# Designing a minibinder for a HEPN AbiU2-like protein

The target, a HEPN AbiU2-like domain-containing protein from Alphaproteobacteria: MFPPTFTKAQHLMLLEGMSDLEFARFRYCQEMAGTYLAIGKLEDMLISAMHMCDRVKLKKALGADLDRWSQSLEKKARLQSSTLGSLIKILESHPVAPDDIAYLRWVKDKRDYFIHRLFHEGAWPGLLDVNDCQAMTRRLLAIQLLLARAERNIWSIFERADFVELQRFDEGTLVMNAGMQDVFRPT

The starting binder, 64 residues long: MISREEYIENYRQRRKPSPEYAEALDRALDAADEVFDNPDSTDEDRDAALDSFGDFISEHFFIF

Predicted starting complex, target first:
Amino acid sequence: MFPPTFTKAQHLMLLEGMSDLEFARFRYCQEMAGTYLAIGKLEDMLISAMHMCDRVKLKKALGADLDRWSQSLEKKARLQSSTLGSLIKILESHPVAPDDIAYLRWVKDKRDYFIHRLFHEGAWPGLLDVNDCQAMTRRLLAIQLLLARAERNIWSIFERADFVELQRFDEGTLVMNAGMQDVFRPT
Amino acid sequence: MISREEYIENYRQRRKPSPEYAEALDRALDAADEVFDNPDSTDEDRDAALDSFGDFISEHFFIF
Repeated sequence: MFPPTFTKAQHLMLLEGMSDLEFARFRYCQEMAGTYLAIGKLEDMLISAMHMCDRVKLKKALGADLDRWSQSLEKKARLQSSTLGSLIKILESHPVAPDDIAYLRWVKDKRDYFIHRLFHEGAWPGLLDVNDCQAMTRRLLAIQLLLARAERNIWSIFERADFVELQRFDEGTLVMNAGMQDVFRPT
Repeated sequence: MISREEYIENYRQRRKPSPEYAEALDRALDAADEVFDNPDSTDEDRDAALDSFGDFISEHFFIF
């Protein structure tokens, strides 16, 4: 049983009752969670793209070999336990363009910077005034939008690396379902 | 940053970005990506591009 959620009216009452400081801290917390979710979505898209590359190669070479299909699903499960840094390292072992690797590494470095600041430098929302919360919120929004673009560009990165045939997939593959991994979508 | 009153009103109305704003946002993202994709860009250049892109974020917020 999940805990009860607030209705729209209850959410509006909470928002309207906030002081300016409480609102600034709320926005910072909200975008912290959004950034964490954006990193997770990027990692899921990398895993799905790598799994789809393996499946295309498997289908081309072996047809419907069920044992090789089961192995592909087990590989996907292992990739899903990986961090963003581990996924980038895996991509370095493939013919991915240096600029694409540099871009993903830059995104990882910014994610690591924010995590480090939150846990080691006392940038917790309860310690910040309005202006500092707003500055952090602005940076978190920018990071989230760059991560969302990286998510959309993952297929192009693999295409540039010549991993992926340019043929369409439509045989019940989960490529369309990679975007449906928005299981952390807030309401 | 949008004001608290704007945020509350957007939430009350379940507003989404207009197509015009979404298109402008995409152009701002393209400008930032050009800096990131340029092999001559320094880390300082990329941080500045991120900050400039942050100035484009106004009333828009991600409700998930």

The site on the target is almost entirely helical. It includes nonpolar and aromatic residues such as Leu12, Leu15, Phe23, Tyr103, Trp106, Leu145 and Leu146, interspersed with charged ones such as Lys8, Glu16, Lys110, Arg138 and Arg149. Every structure and outcome here is a model's prediction, untested by experiment.

## The second helix and its neighbors

Problem: The starting binder, our first parent sequence, has no reliable placement on the target, so its Leu29 and Gly54 have no assignable contacts. Does Leu29Asp + Gly54Asp disrupt association?

Solution: No, predicted association is essentially unaffected. The mutant cannot be placed reliably either, and the parent sequence stays.

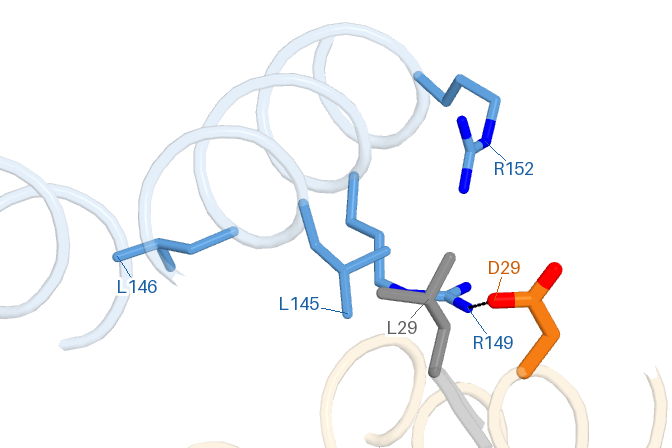
Binder Leu29Asp, with the old side chain in gray, the new one in orange, and target Leu145, Leu146, Arg149 and Arg152 in blue. The close-ups each come from a single predicted structure, whose polar contacts are dashed; the text counts only contacts that most of the models share.

Problem: Binder Leu29, in helix 2, still has no defined partner. Does Leu29Arg help, hurt or make no difference?

Solution: It is predicted to help, and this mutant becomes the parent sequence. The binder now has a defined pose, with Arg29 near target Arg152. Like charges should repel, so this contact does not explain the gain.

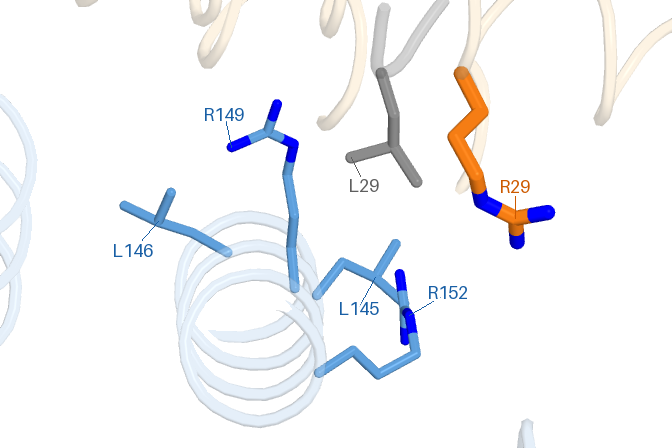
Binder Leu29Arg with target Leu145, Leu146, Arg149 and Arg152.

Problem: Binder Arg4, in helix 1, hydrogen-bonds to the backbone of target Leu15 and rests against Phe23. Binder Ala32, in helix 2, has no consistent contact. If we introduce Arg4Lys + Ala32Val, should we expect improvement?

Solution: Yes, improvement is expected, and both substitutions carry forward. Lys4 keeps target Phe23 and bonds to the Met18 backbone, while Val32 reaches target Leu145. Binder Phe36 and Phe61 gain target Tyr103 and Gln30, respectively, and the hydrogen bond to target Trp106 passes from binder Asp47 to Asp43. Binder Asp33 and Leu50 lose their packing against target Arg149 and Lys110. Added nonpolar contact may contribute, but neither substitution is isolated here.

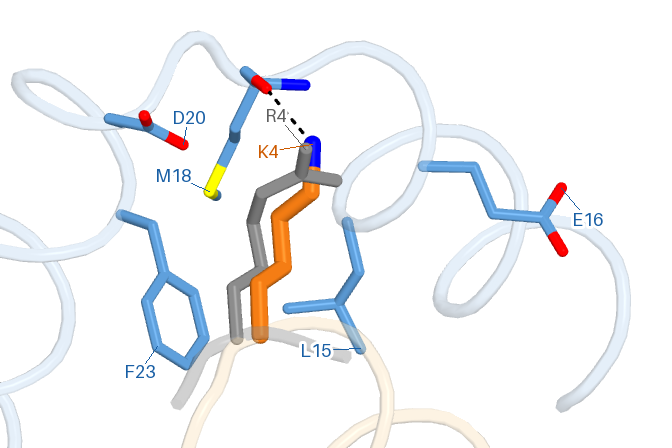
Binder Arg4Lys with target Leu15, Glu16, Met18 and Phe23.

## The first helix and the chain ends

Problem: Binder Lys4 contacts target Met18 and Phe23. Binder Tyr7 lies against target Leu15, Phe23, Phe26 and Arg27 and hydrogen-bonds to Gln30. Binder Leu50, in helix 3, touches target Trp106 and Leu146. Does Lys4Ile + Tyr7Met + Leu50Tyr disrupt association?

Solution: Yes, predicted association is severely disrupted, and the parent sequence stays. No dependable pose remains. Losing lysine's amine, losing tyrosine's ring and hydroxyl, or crowding position 50 could each be responsible.

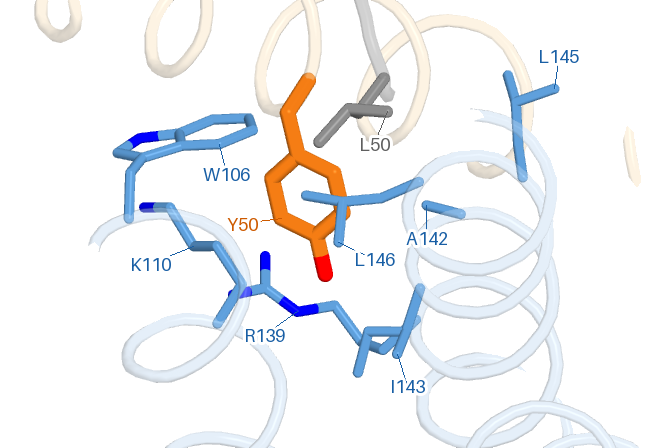
Binder Leu50Tyr with target Trp106, Lys110, Leu145 and Leu146.

Problem: Binder Met1, in the opening loop, rests on target Gln134 and Thr137. How does Met1Tyr rate: helpful, harmful or neutral?

Solution: Very harmful in the prediction, so it is dropped. Tyr1 touches the same two residues, but binder Phe61 loses target Gln30. A rigid ring may fit less easily than flexible methionine, though the contacts hardly explain so large a decline.

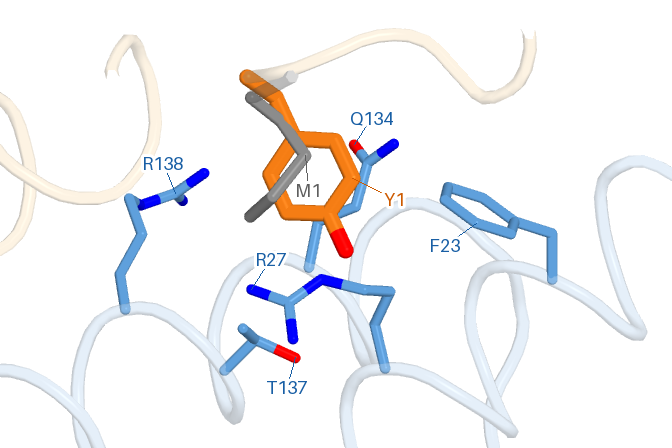
Binder Met1Tyr with target Gln134, Thr137 and Arg138.

Problem: In helix 1, binder Tyr11 lies against target Lys8, His11 and Leu12. Binder Arg12 touches target Leu12, forms a salt bridge with Glu16 and makes a backbone hydrogen bond to Lys8. Binder Phe61, in the closing loop, touches target Gln30. Should we expect Tyr11Leu + Arg12Leu + Phe61Leu to improve the binder?

Solution: No, expect a steep decline; the parent sequence stays. The model cannot settle on a placement. Leucine supplies neither an aromatic face nor a charge, which may matter at any of these positions.

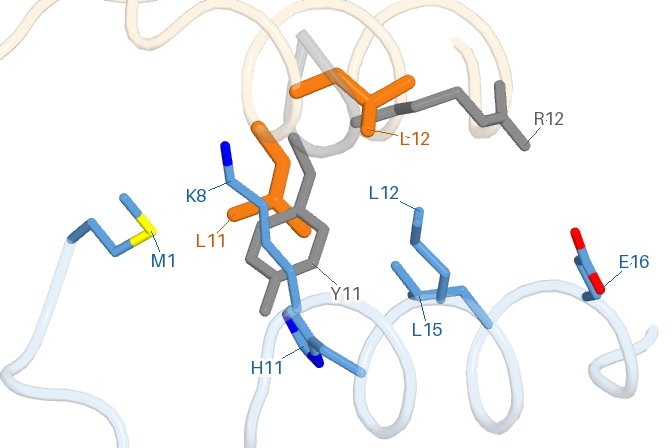
Binder Tyr11Leu + Arg12Leu with target Lys8, His11, Leu12 and Glu16.

Problem: Binder Met1 touches target Gln134 and Thr137, binder Arg29 grazes target Leu145, and binder Phe61 meets target Gln30. Does Met1Ser + Arg29Lys + Phe61Asp disrupt association?

Solution: Yes, modelled association suffers greatly, and the mutant is set aside. Its position on the target is uncertain. Short polar residues may give up useful packing at the chain ends, although an effect of Lys29 cannot be excluded.

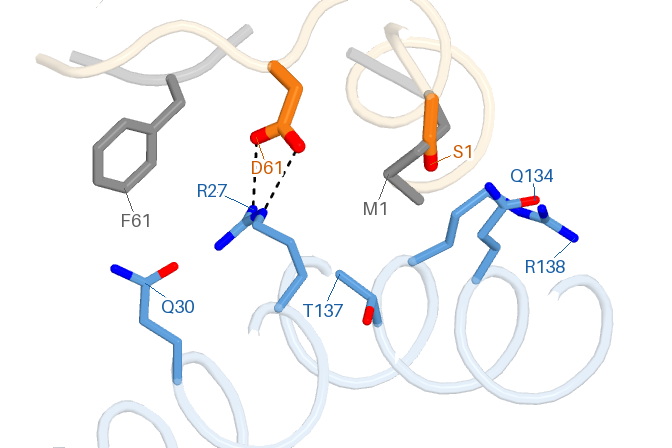
Binder Met1Ser + Phe61Asp with target Gln30, Gln134 and Thr137.

Problem: Binder Lys4 hydrogen-bonds to the backbone of target Met18 and leans on Phe23. Is Lys4Met alone helpful, harmful or neutral?

Solution: It is predicted to hurt badly, so Lys4 stays. The mutant has no reliable pose. Methionine is similarly long and flexible but lacks the charged amine, suggesting that this position needs a hydrogen-bond donor or positive charge.

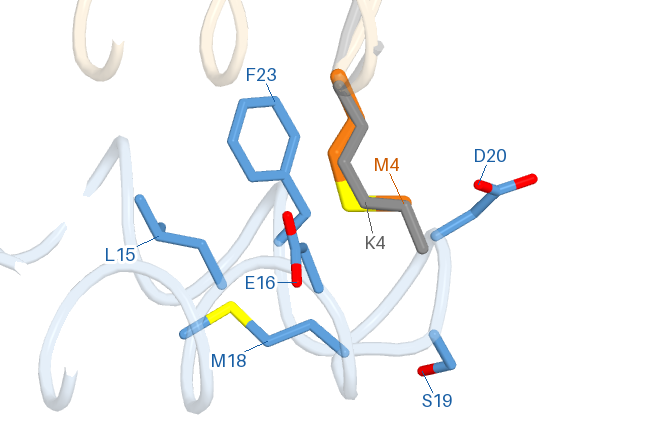
Binder Lys4Met with target Glu16, Met18, Asp20 and Phe23.

## Around target Trp106, Lys110 and Arg149

Problem: Binder Asp37, in helix 2, and Asp47, in helix 3, form salt bridges with target Arg149 and Lys110, respectively. If we introduce Asp37Tyr + Asp47Leu, should the binder improve?

Solution: No, a large decline is expected, and both aspartates stay. No trustworthy placement emerges. Removing two charge pairs from this basic surface is a plausible cause, but their contributions cannot be separated.

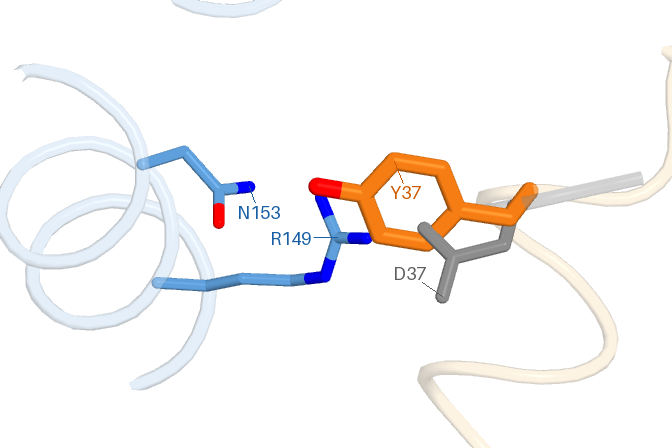
Binder Asp37Tyr, overlaid on the parent sequence's pose, with target Arg149 and Asn153.

Problem: Binder Arg46, in helix 3, lies against target Trp106. Does Arg46Tyr disrupt association?

Solution: Yes, predicted association weakens, and the parent sequence stays. Tyr46 still touches target Trp106, but binder Asp43 loses its hydrogen bond to that residue. A flexible, positive side chain may suit the electron-rich indole better than another ring does.

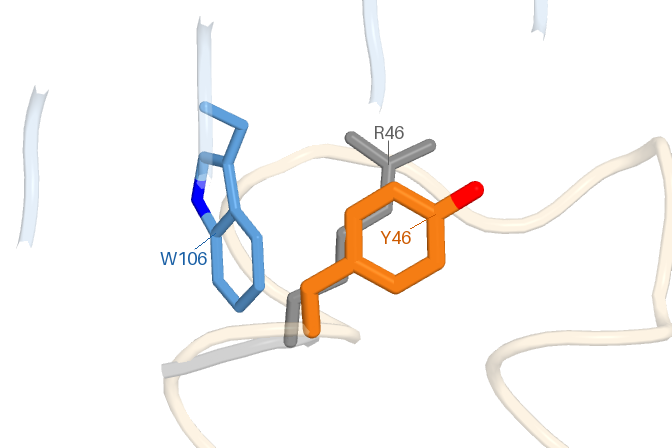
Binder Arg46Tyr with target Trp106.

Problem: Binder Gly54, in helix 3, only brushes target Arg138 and Ala142, while binder Phe61 rests on target Gln30. Does Gly54Trp + Phe61Ser help, hurt or do neither?

Solution: It hurts greatly in the model and is discarded. The binder no longer has a well-defined position. Tryptophan may be too bulky where glycine approaches the target helix, though losing the Phe61 ring could also matter.

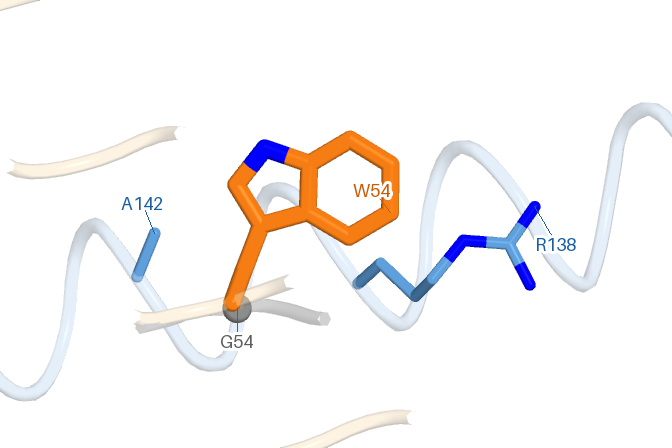
Binder Gly54Trp with target Arg138 and Ala142.

Problem: Binder Tyr7 contacts target Leu15, Phe23, Phe26, Arg27 and Gln30. Binder Arg12 contacts target Lys8, Leu12 and Glu16, and binder Asp47 pairs with target Lys110. Should we expect improvement from Tyr7Ser + Arg12Tyr + Asp47Pro?

Solution: No, expect a sharp decline; none of these carries forward. The mutant cannot be positioned with confidence. Serine removes a broad packing surface, both salt-bridging charges disappear, and proline may distort helix 3, so several causes are possible.

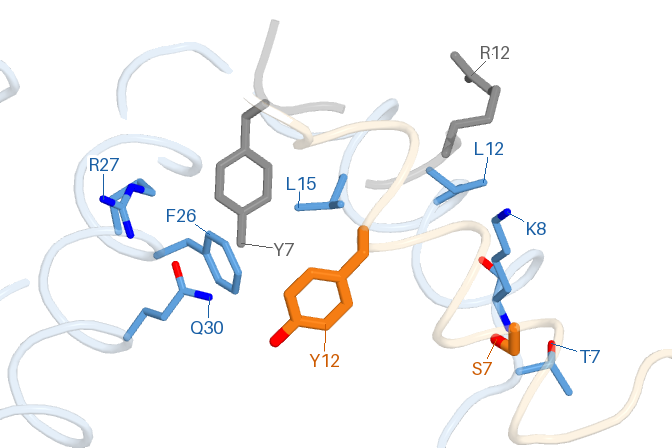
Binder Tyr7Ser + Arg12Tyr, overlaid on the parent sequence's pose, with target Lys8, Leu12, Leu15, Phe26 and Gln30.

Problem: Binder Asp37 and Asp47 pair with target Arg149 and Lys110, and binder Phe53, in helix 3, touches target Leu145. Does Asp37Gln + Asp47Trp + Phe53Ile disrupt association?

Solution: Yes, computed association is poorer, and the parent sequence stays. Gln37 has no lasting contact, Trp47 lies against target Lys110, Arg139 and Ile143, and Ile53 keeps target Leu145. Binder Asp51 gains a salt bridge to target Arg139, and binder Ile57 replaces Val32 against target Leu145. These gains may not repay the two lost salt bridges.

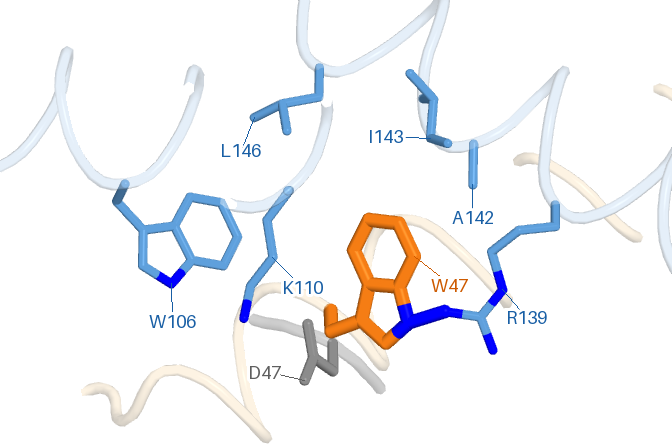
Binder Asp47Trp with target Trp106, Lys110, Arg139 and Ile143.

Problem: Binder Asp43, in helix 3, touches and hydrogen-bonds to target Trp106. Binder Phe53 meets target Leu145, and the binder's terminal Phe64 has no regular partner. How does Asp43Phe + Phe53Glu + Phe64Arg rate: helpful, harmful or neutral?

Solution: Very helpful in the prediction, and this mutant becomes the parent sequence. Phe43 spreads across target Ala102, Tyr103 and Trp106, Glu53 retains target Leu145, and Arg64 forms a salt bridge with target Glu31. Binder Asp47 and Leu50 gain packing against target Trp106 and Leu145, respectively. Binder Val32 shifts from target Leu145 to Arg149, and binder Phe36 leaves target Tyr103 and Leu146. A ring probably suits the aromatic patch better than a carboxylate, but the gain belongs to all three substitutions together.

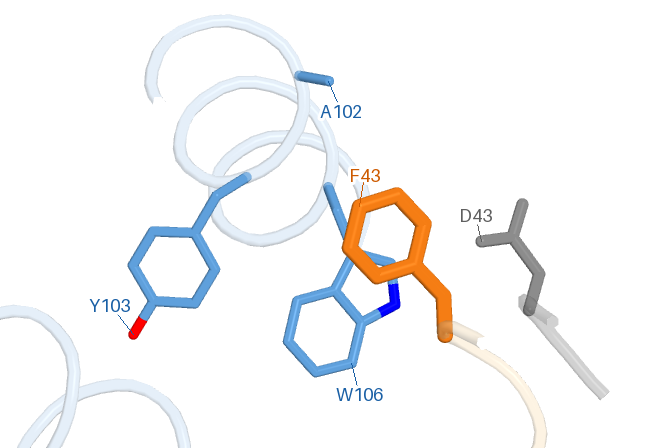
Binder Asp43Phe with target Ala102, Tyr103 and Trp106.

## Across the first and third helices

Problem: Binder Ile8 touches target Leu15 and Glu16, binder Arg46 rests on target Trp106, and binder Asp55 just reaches target Arg138. If we introduce Ile8Val + Arg46Lys + Asp55Glu, should we expect improvement?

Solution: Yes, improvement is expected, and all three join the parent sequence. Val8 and Lys46 keep the same partners, while Glu55 forms a salt bridge with target Arg138. Binder Lys4 adds a hydrogen bond to the backbone of target Glu16, and binder Val32 loses target Arg149. Glutamate's extra reach is a plausible explanation, although no mutant isolates it.

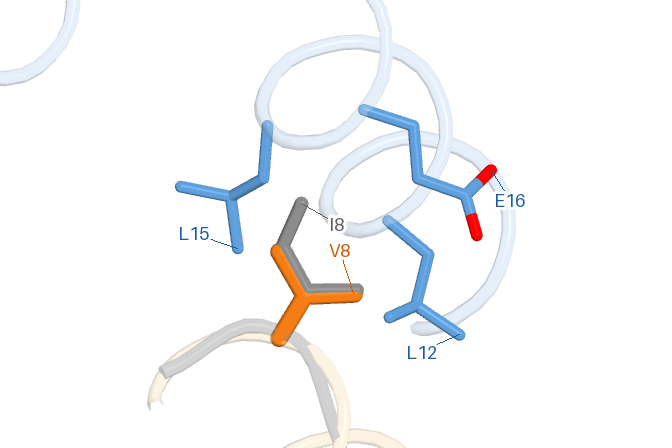
Binder Ile8Val with target Leu12, Leu15 and Glu16.

Problem: Binder Lys4 now bonds to the backbones of target Glu16 and Met18 and touches Phe23. Does Lys4Arg disrupt association?

Solution: No, predicted association is about the same, and Lys4 stays. Arg4 bonds to the backbone of target Glu16 and lies against Met18 and Phe23. Either long, positive hydrogen-bond donor appears to serve here.

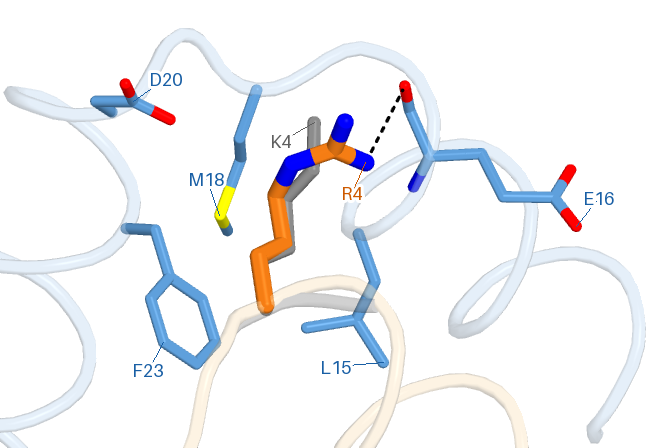
Binder Lys4Arg with target Glu16, Met18 and Phe23.

Problem: Binder Lys4 contacts target Glu16, Met18 and Phe23. Binder Phe43 covers target Ala102, Tyr103 and Trp106, and binder Gly54 now skims target Leu141 and Leu145. Is Lys4Phe + Phe43Asp + Gly54Ser helpful, harmful or neutral?

Solution: It is predicted to hurt severely, and the parent sequence stays. The binder adopts a different pose, with Phe4 against target Phe2 and Asp43 scarcely reaching target Trp106. Ser54 bonds to the backbone of target Arg138 and touches Leu141 and Ala142. Losing both the donor at position 4 and the ring at position 43 may undermine the earlier arrangement.

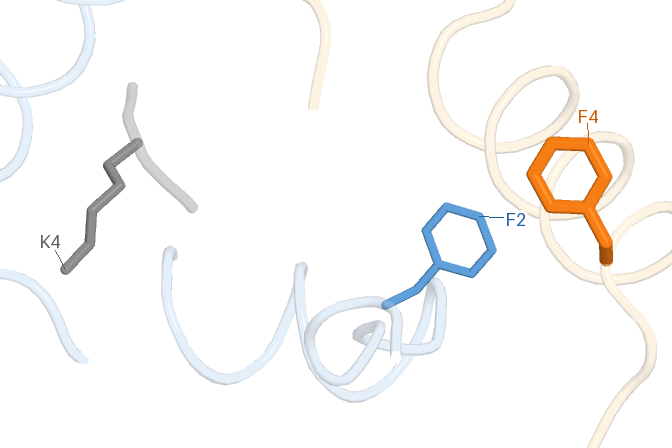
Binder Lys4Phe with target Phe2, the parent sequence overlaid on the mutant's pose.

## The whole interface

The best design carries Arg4Lys + Ile8Val + Leu29Arg + Ala32Val + Asp43Phe + Arg46Lys + Phe53Glu + Asp55Glu + Phe64Arg. It is predicted to be far better than the starting binder, with a confidently modelled interface.

Its sequence: MISKEEYVENYRQRRKPSPEYAEALDRARDAVDEVFDNPDSTFEDKDAALDSEGEFISEHFFIR

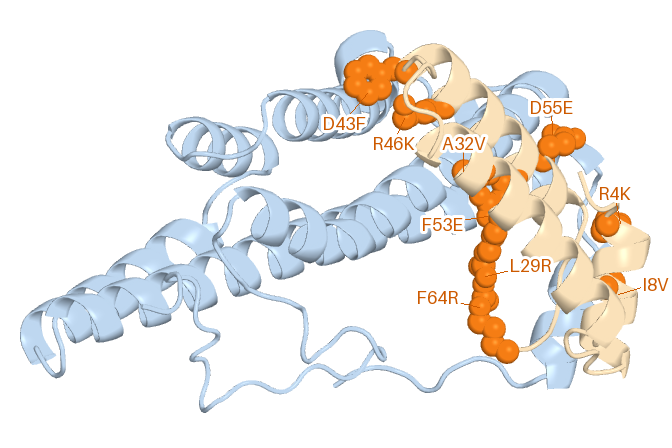
The final complex, with the target in pale blue, the binder in pale orange and side chains that differ from the start as orange spheres.

On binder helix 1, the predictions favor lysine or arginine at position 4, donating hydrogen bonds to the target backbone beside Phe23. Binder Tyr7, Val8 and Tyr11 supply aromatic and nonpolar packing around target Leu12, Leu15 and Phe26, while binder Arg12 pairs with target Glu16. Just ahead of that helix, flexible Met1 is preferred to tyrosine.

On helices 2 and 3, the favored design surrounds target Trp106 with the rings of binder Phe36 and Phe43 and a flexible, positive residue at position 46. Binder Leu50, Glu53 and Ile57 cover target Leu145. Acidic binder Asp33, Asp47 and Glu55 pair with target Arg149, Lys110 and Arg138, respectively.

The predictions disfavor a nonpolar residue at binder position 4 and tyrosine at 1 or 46. With less certainty, because the substitutions come in groups, they also argue against removing the rings at 7, 11, 43 or 61, removing the charges at 12, 37 or 47, adding bulky aromatics at 50 or 54, and placing proline within helix 3.